# A minibinder against a Terriglobia GCN5-related N-acetyltransferase

The binder covered a helical surface near the N-terminus of a GCN5-related N-acetyltransferase from Terriglobia, along with a neighboring strand and a patch of phenylalanines. The 94-residue minibinder met this surface mainly with its second and third helices.

Target sequence: MRLEPLSIAAAPALLAMMRLMQIDDPWSVPFDEARALAAVELMLRNPNFGLAWFLEHDGRHIGYIVLSWDYSLEYGGRNAWVDEFFIFSEFRGKGFGAQALELFEQEALAAGATAIHLGVNPGNPAEHLYRRSGFVGHQRYLMTKFLS

Starting binder: KEEEIKEFLKFLRKYGDADTLLDFLWIFLNVKNKEKAEAMREMFERYLERFKDELEERLEELGLSDEKEKLKRVFEYIKELAKERLEEFEEERE

Predicted structure:
Amino acid sequence: MRLEPLSIAAAPALLAMMRLMQIDDPWSVPFDEARALAAVELMLRNPNFGLAWFLEHDGRHIGYIVLSWDYSLEYGGRNAWVDEFFIFSEFRGKGFGAQALELFEQEALAAGATAIHLGVNPGNPAEHLYRRSGFVGHQRYLMTKFLS
Amino acid sequence: KEEEIKEFLKFLRKYGDADTLLDFLWIFLNVKNKEKAEAMREMFERYLERFKDELEERLEELGLSDEKEKLKRVFEYIKELAKERLEEFEEERE
């Protein structure tokens, strides 16, 4: 497996995967293709916001992973969030998730990140993968206030 | 049929973006339920029309307008595959 950087020409394929993921795990806001494309294009022009990769295996994109950059005084500088992480169901339970997280970690380390964060709902089977990959849980809730 | 698509894919790799079209086509043909299939059909049709328009412009710029009929046949075949896929879900649901 390798991480293939997203290009603007490939954005429609990424958006299709984002829609599939959103159907299974709805976003806090409705999916809007035009808004999603604009956000992806802005990120591609501004890599300091984040990075996106396809997960490539045997010449095929089997999913995607998105890094959002963060800065934290608590964690001593640059951090990374696993903002989105999707693998097609046919490729789950075969070790590809762990491979993707390892490659993601290498990208974050190379950029000087001191920690990696993600959110996972209680009871989500992916929690086992994250704990085996070295993630530790918090007892705090993520809280959001919409400003529009 | 299949051989025409293979020759068209070789053409796309030379003059266009075959990889994104193939990703999208694979996604649409392999979704497992009707909600996902309908969502992918809507996105795929918008993408396919834009991709077709861009490729036709490229063929004209390269003096390859003769290839437009081959392009038209392949896009009609792709649209037919999409239609058949949705019919499969309606049959399975019944």
């Amino acid at each position: 497996m390798r991480l293939e950087p997203l290009s603007i020409a490939a954005a429609p394929a990424l958006l299709a995967m984002m829609r599939l993921m959103q159907i299974d795990d709805p976003w806090s806001v409705p999916f809007d293709e035009a808004r999603a494309l604009a956000a992806v294009e802005l990120m591609l022009r501004n890599p300091n916001f984040g990075l996106a990769w396809f997960l490539e295996h045997d010449g095929r994109h089997i999913g995607y992973i998105v890094l959002s950059w963060d800065y934290s005084l608590e964690y001593g500088g640059r951090n990374a969030w696993v903002d989105e992480f999707f693998i097609f169901s046919e490729f789950r339970g075969k070790g590809f998730g762990a491979q993707a997280l390892e490659l993601f970690e290498q990208e974050a380390l190379a950029a000087g990140a001191t920690a990696i964060h993600l959110g996972v709902n209680p009871g989500n089977p992916a929690e086992h993968l994250y704990r085996r990959s070295g993630f530790v849980g918090h007892q705090r809730y993520l809280m959001t206030k919409f400003l529009s | 049929k299949e051989e025409e698509i293979k020759e068209f894919l070789k053409f796309l790799r030379k003059y266009g973006d075959a990889d994104t079209l193939l990703d999208f086509l694979w996604i649409f043909l392999n979704v497992k339920n009707k909600e996902k299939a309908e969502a992918m059909r809507e996105m795929f049709e918008r993408y396919l029309e834009r991709f077709k328009d861009e490729l036709e412009e490229r063929l004209e710029e390269l003096g390859l307008s003769d290839e437009k009929e081959k392009l038209k046949r392949v896009f009609e075949y792709i649209k037919e595959l999409a239609k058949e896929r949705l019919e499969e879900f309606e049959e399975e649901r019944e």

All structures were computer models, and effects on binding were predicted from their interfaces rather than measured. Each candidate was made by swapping binder residues in the template, the best design up to that point, and was compared with it.

## 1. K36N + A39Y

Predicted binding was sharply reduced, so the starting design remained the template. Binder Lys36 had lain against target Leu20 and Ile23 and formed a salt bridge with Asp24, which short, neutral asparagine could not reproduce. Tyrosine may also have crowded target Arg19 and Ile23, which Ala39 had only grazed. No reliable pose emerged to test either idea.

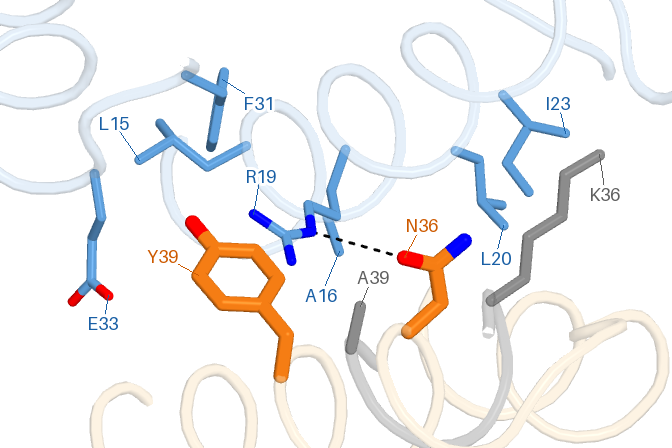
K36N + A39Y near target Arg19, Leu20 and Ile23, with old side chains gray, new ones orange and target residues blue. Each close-up shows one of several predicted models, with close polar atoms joined by dashes; some don't hold up in repeat predictions, and the text doesn't count them.

## 2. W26Q + M43N

Computed binding went far down, and the binder could not be placed with confidence. Its Trp26 had rested on target Arg60, Phe88 and Phe91, and its Met43 on Leu15, Ala16, Arg19 and Glu33. Smaller, polar amides probably covered these patches poorly.

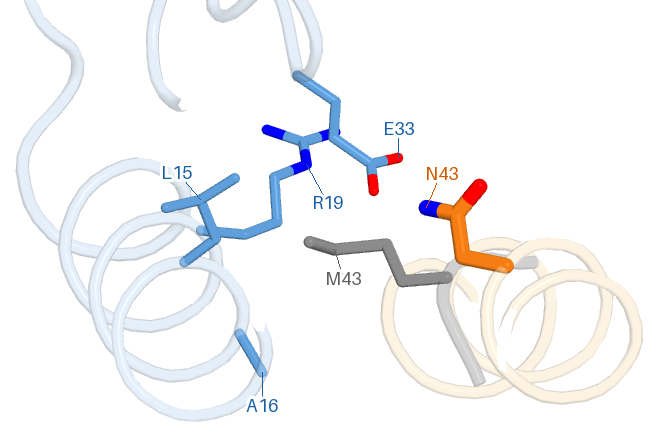
M43N, laid onto the template's pose, with target Leu15, Ala16, Arg19 and Glu33.

## 3. D23E + F24A + M40F

Predicted affinity decreased steeply, with no dependable pose. Binder Asp23 had hydrogen-bonded to target His61, Phe24 had covered target Pro12 and Ala16, and Met40 had met target Ala16, Arg19 and Leu20. A longer acid, a missing ring or added bulk could each have spoiled the fit.

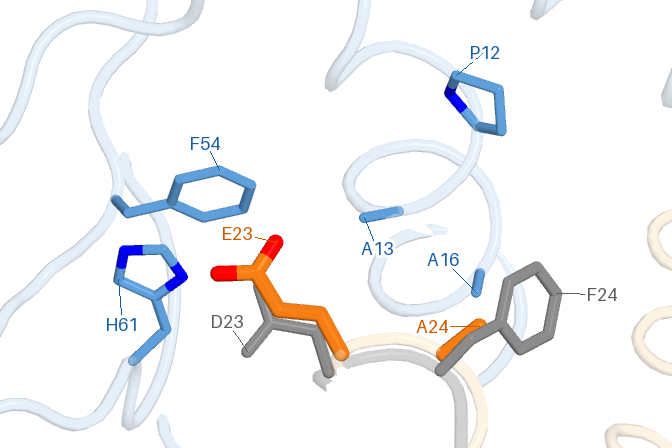
D23E + F24A beside target Pro12, Ala13, Ala16 and His61.

## 4. D17Y + M43Q

This pair reduced predicted binding. Binder Gln43 kept only target Arg19 from methionine's broad patch, a plausible cost of a polar tip. Binder Tyr17 lost aspartate's faint touch on target Ala9. Elsewhere, binder Arg13 gained a hydrogen bond to the backbone of target Gly59, but binder Phe24 left target Pro12.

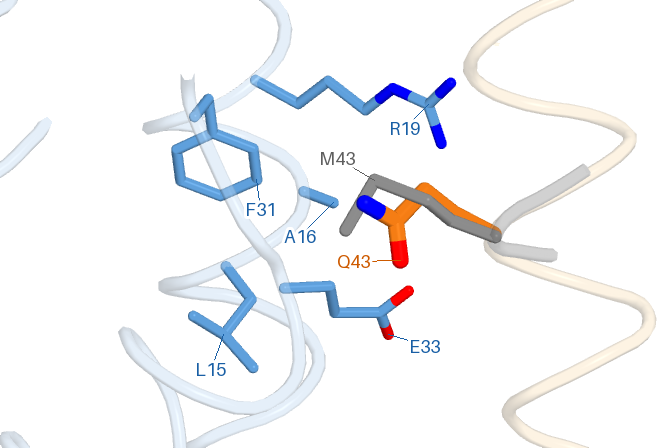
M43Q with target Leu15, Ala16, Arg19, Phe31 and Glu33.

## 5. K32I + Y47L

Computed binding dropped heavily, and the pose was uncertain. Binder Tyr47 had sat against target Pro12, and leucine may have been a poor substitute because aromatic rings stack well on proline. Lys32, in a binder loop, had just brushed target Glu90, so any attraction between those charges was also removed.

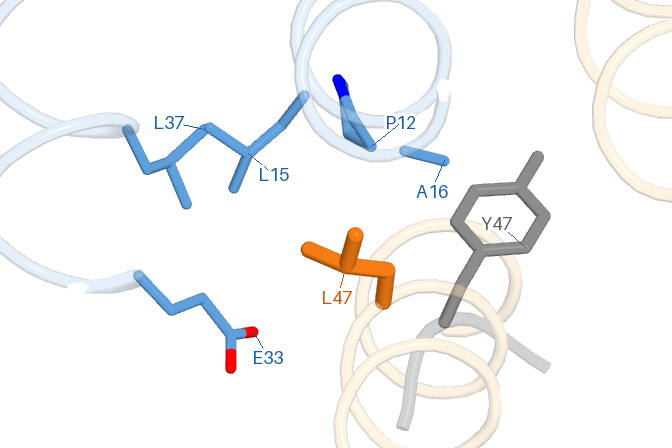
Y47L near target Pro12, Leu15 and Ala16.

## 6. D23E + I27R

A large decrease in predicted affinity followed, without a trustworthy pose. Binder Ile27 had nestled against target Met17 and Phe88, nonpolar surroundings likely to disfavor charged arginine. Lengthening binder Asp23 may also have disturbed its hydrogen bond to target His61.

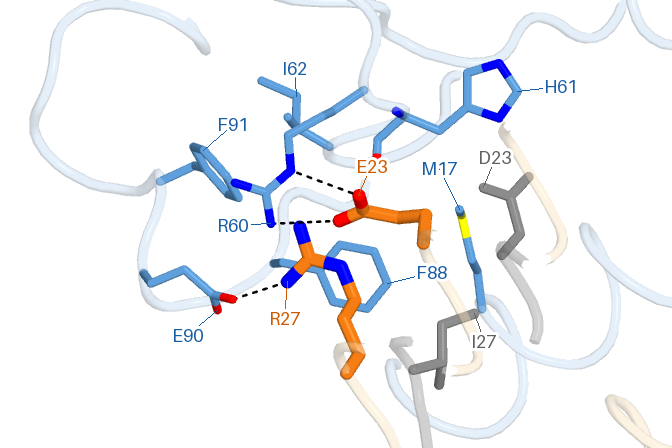
I27R + D23E among target Met17, His61 and Phe88.

## 7. D23N + E35L

Predicted binding was greatly reduced, and no convincing complex formed in the model. Asparagine kept the size of binder Asp23 but not its charge, which may have mattered beside target His61. Binder Glu35 had leaned on target Ile23, where leucine looked chemically reasonable, but its own effect was not isolated.

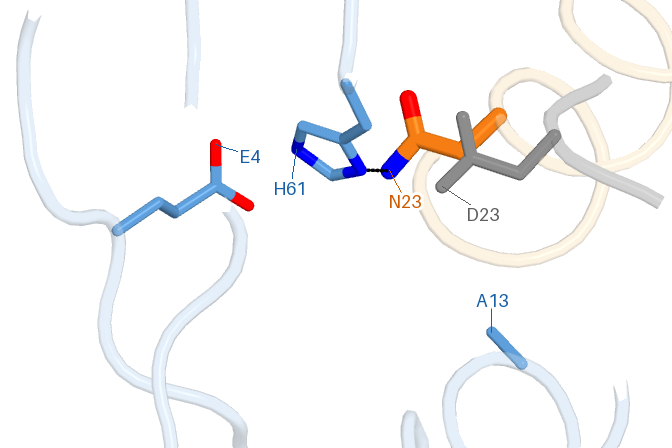
D23N with target Glu4, Ala13 and His61.

## 8. V31E + R50Y

Computed binding fell a long way, leaving the pose unresolved. Binder loop residue Val31 had touched target Leu20, an unlikely partner for a carboxylate. Binder Arg50 had only skimmed target Pro12, so its contacts said little about tyrosine there.

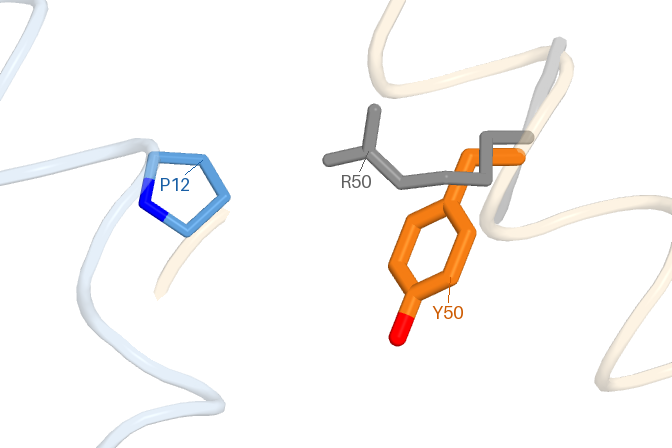
R50Y, overlaid on the template's pose, near target Pro12.

## 9. F24K + I27T

Predicted affinity decreased greatly, and the binder found no reliable position. Its Phe24 had covered target Pro12 and Ala16, and its Ile27 had met Met17 and Phe88. Putting a charge and a hydroxyl against these nonpolar surfaces probably weakened the middle of the interface.

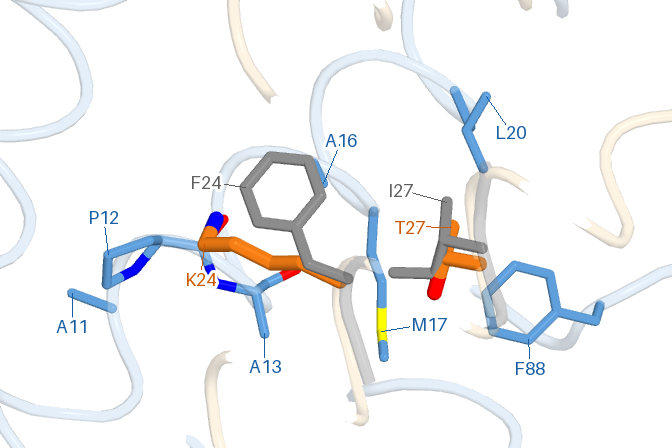
I27T + F24K, laid onto the template's pose, with target Pro12, Ala16, Met17 and Phe88.

## 10. L22E + M40V

Predicted binding was improved, and this candidate became the template. Binder Val40 kept methionine's contacts with target Ala16, Arg19 and Leu20, while binder Ala39 settled against Arg19. Binder Glu22 came just within reach of target Arg60, where leucine had made no lasting contact. A more compact fit or charge attraction could have helped, but neither swap was tested alone.

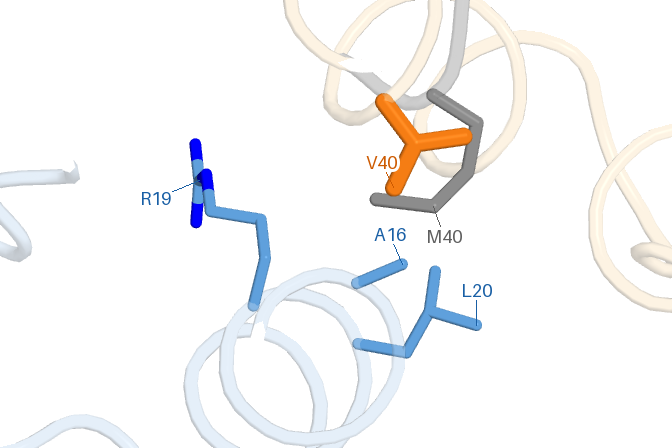
M40V against target Ala16, Arg19 and Leu20.

## 11. M43S + E54K + E94Q

Computed binding went down sharply. Binder Met43 had spanned target Leu15, Ala16, Arg19, Phe31 and Glu33, whereas serine scarcely reached Arg19 and Glu33. Binder positions 54 and 94 had no steady target contact before or after, making the lost methionine packing the likeliest cause.

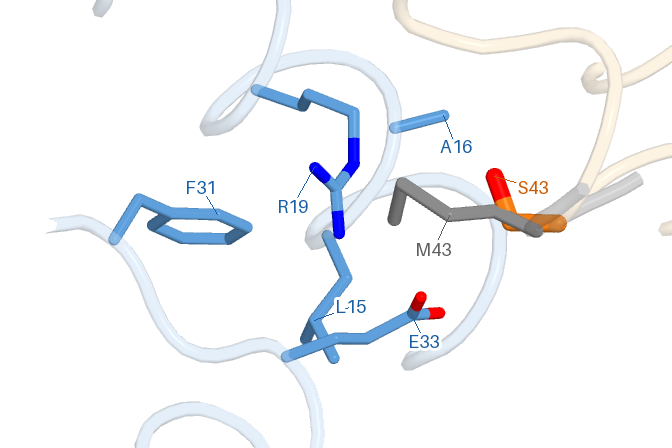
M43S facing target Leu15, Ala16, Arg19, Phe31 and Glu33.

## 12. D17Y + N30Q + A37V

Predicted affinity increased, and all three swaps were carried into the new template. Their own contacts did not explain the gain. Binder Tyr17 gave up aspartate's contact with target Ala9, Gln30 grazed target Glu90 as asparagine had, and position 37 stayed clear of the target. Binder Asp23 gained packing on target Ala13 and Met17, suggesting a small shift in seating.

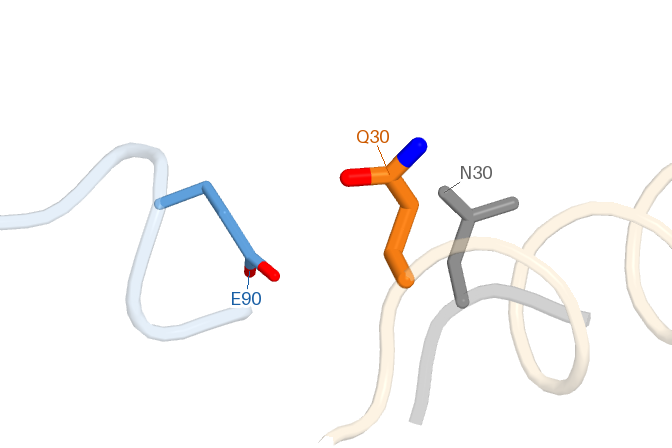
N30Q beside target Glu90.

## 13. A39V + Y47F

These swaps strongly reduced predicted binding. Binder Val39 added target Ile23 to alanine's contact with Arg19, and binder Phe47 stayed on target Pro12. However, binder Ile27 left target Leu20 and binder Glu35 left target Ile23. Extra bulk at 39 may have nudged the helices, though the missing hydroxyl at 47 could also have mattered.

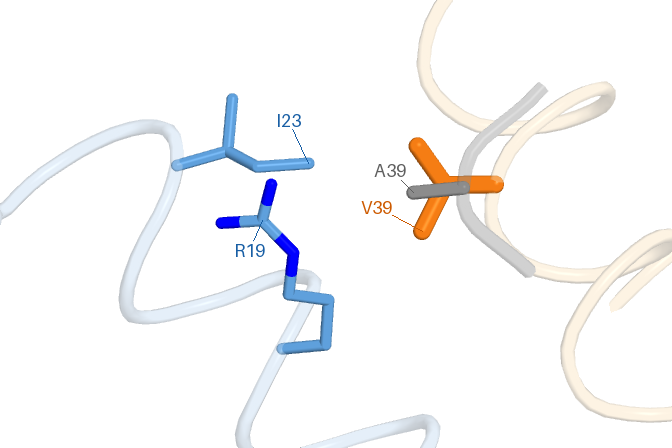
A39V with target Arg19 and Ile23.

## 14. I5T + W26F + R46K

Computed binding went down. Binder Phe26 retained tryptophan's partners, target Arg60, Phe88 and Phe91, and binder Lys46 kept the salt bridge to target Glu33. Binder position 5 remained off the interface. The smaller ring may have covered less surface, and binder Lys36 now lay near the like charge of target Arg92, but no single cause stood out.

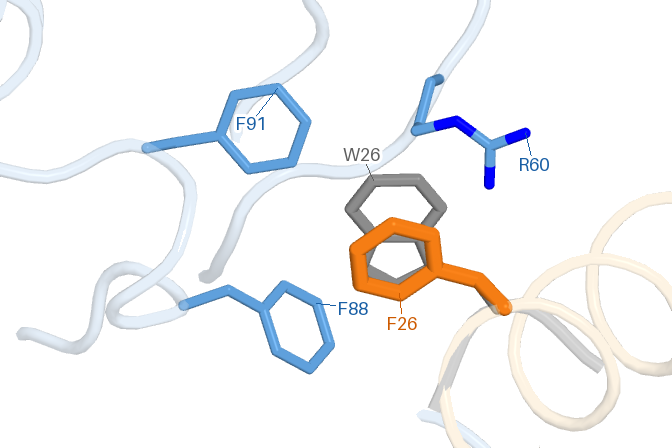
W26F against target Arg60, Phe88 and Phe91.

## 15. I27A + R50E

The decrease in predicted affinity was large, and the pose could not be trusted. Binder Ile27 had packed against target Leu20 and Phe88 in this template, where alanine probably left a gap. Binder Arg50 had only brushed target Leu37, so the effect of reversing its charge was unclear.

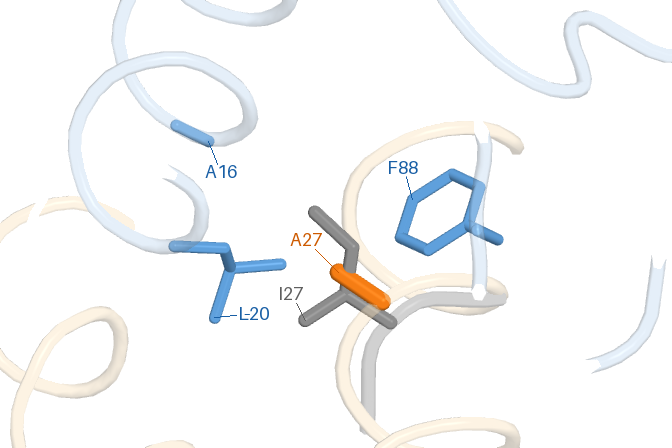
I27A near target Ala16, Leu20 and Phe88.

## 16. E35W + K36L

Predicted binding was much reduced. Binder Leu36 touched target Arg19 and Ile23 but lost lysine's contact with Leu20 and its salt bridge to Asp24. Binder Trp35 met target Arg19 instead of Ile23. Binder Ile27 and Val40 also came off target Leu20, suggesting that the added hydrophobicity did not make up for a disturbed fit.

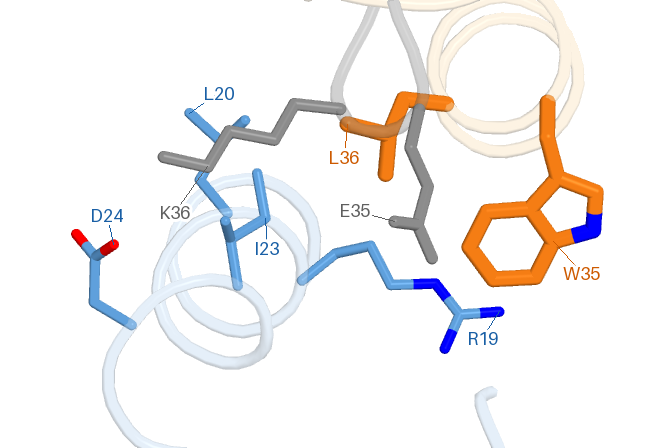
K36L + E35W with target Arg19, Leu20, Ile23 and Asp24.

## 17. F24Y + A39F

Computed binding went down steeply, with no credible pose. Tyrosine added a hydroxyl where binder Phe24 had covered nonpolar target Pro12 and Ala16. Phenylalanine may have been too large for the place binder Ala39 held against target Arg19, in line with the other enlargements there.

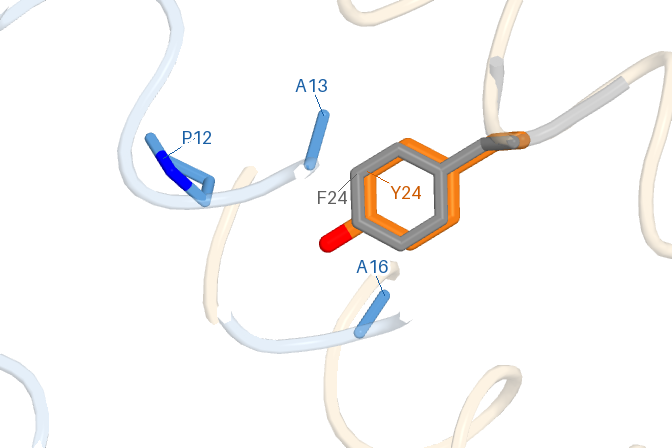
F24Y, overlaid on the template's pose, with target Pro12, Ala13 and Ala16.

## The best design

Candidate 12 was the best overall, carrying D17Y + L22E + N30Q + A37V + M40V. Its modelled interface was confident, and its predicted binding was greatly improved over the start.

Final binder: KEEEIKEFLKFLRKYGYADTLEDFLWIFLQVKNKEKVEAVREMFERYLERFKDELEERLEELGLSDEKEKLKRVFEYIKELAKERLEEFEEERE

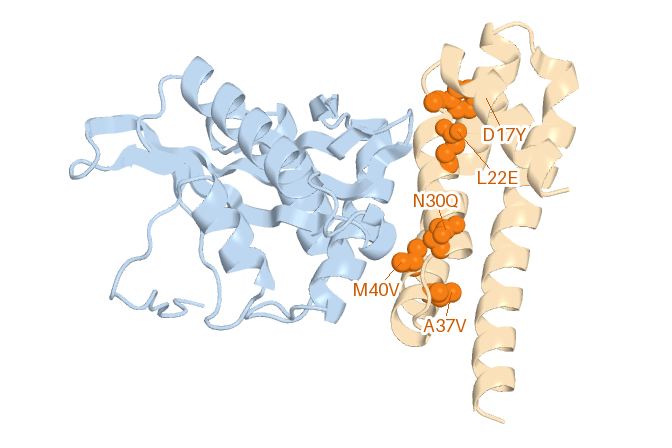
The final complex, with the target pale blue, the binder pale orange and side chains that differ from the start as orange spheres.

## What the predictions favored

Because swaps always came in groups, these preferences are inferences.

On binder helix 2, the predictions favored nonpolar side chains: Phe24 over target Pro12 and Ala16, the large ring of Trp26 on target Arg60, Phe88 and Phe91, and Ile27 against target Leu20 and Phe88. Beside them, binder Asp23 hydrogen-bonded to target His61, and binder Thr20 to the backbone of target Ala9.

On binder helix 3, they favored a small Ala39 against target Arg19, a compact Val40 on target Leu20, a long, nonpolar Met43 across the patch around target Leu15 and Phe31, and Tyr47 on target Pro12. Salt bridges flanked this packing, from binder Lys36 to target Asp24 and from binder Arg46 to target Glu33.

The changes to avoid, by these predictions, were smaller or more polar residues at binder positions 24, 26, 27 and 43, bulk at 39, loss of the positive charge at 36, and even close substitutes for Asp23.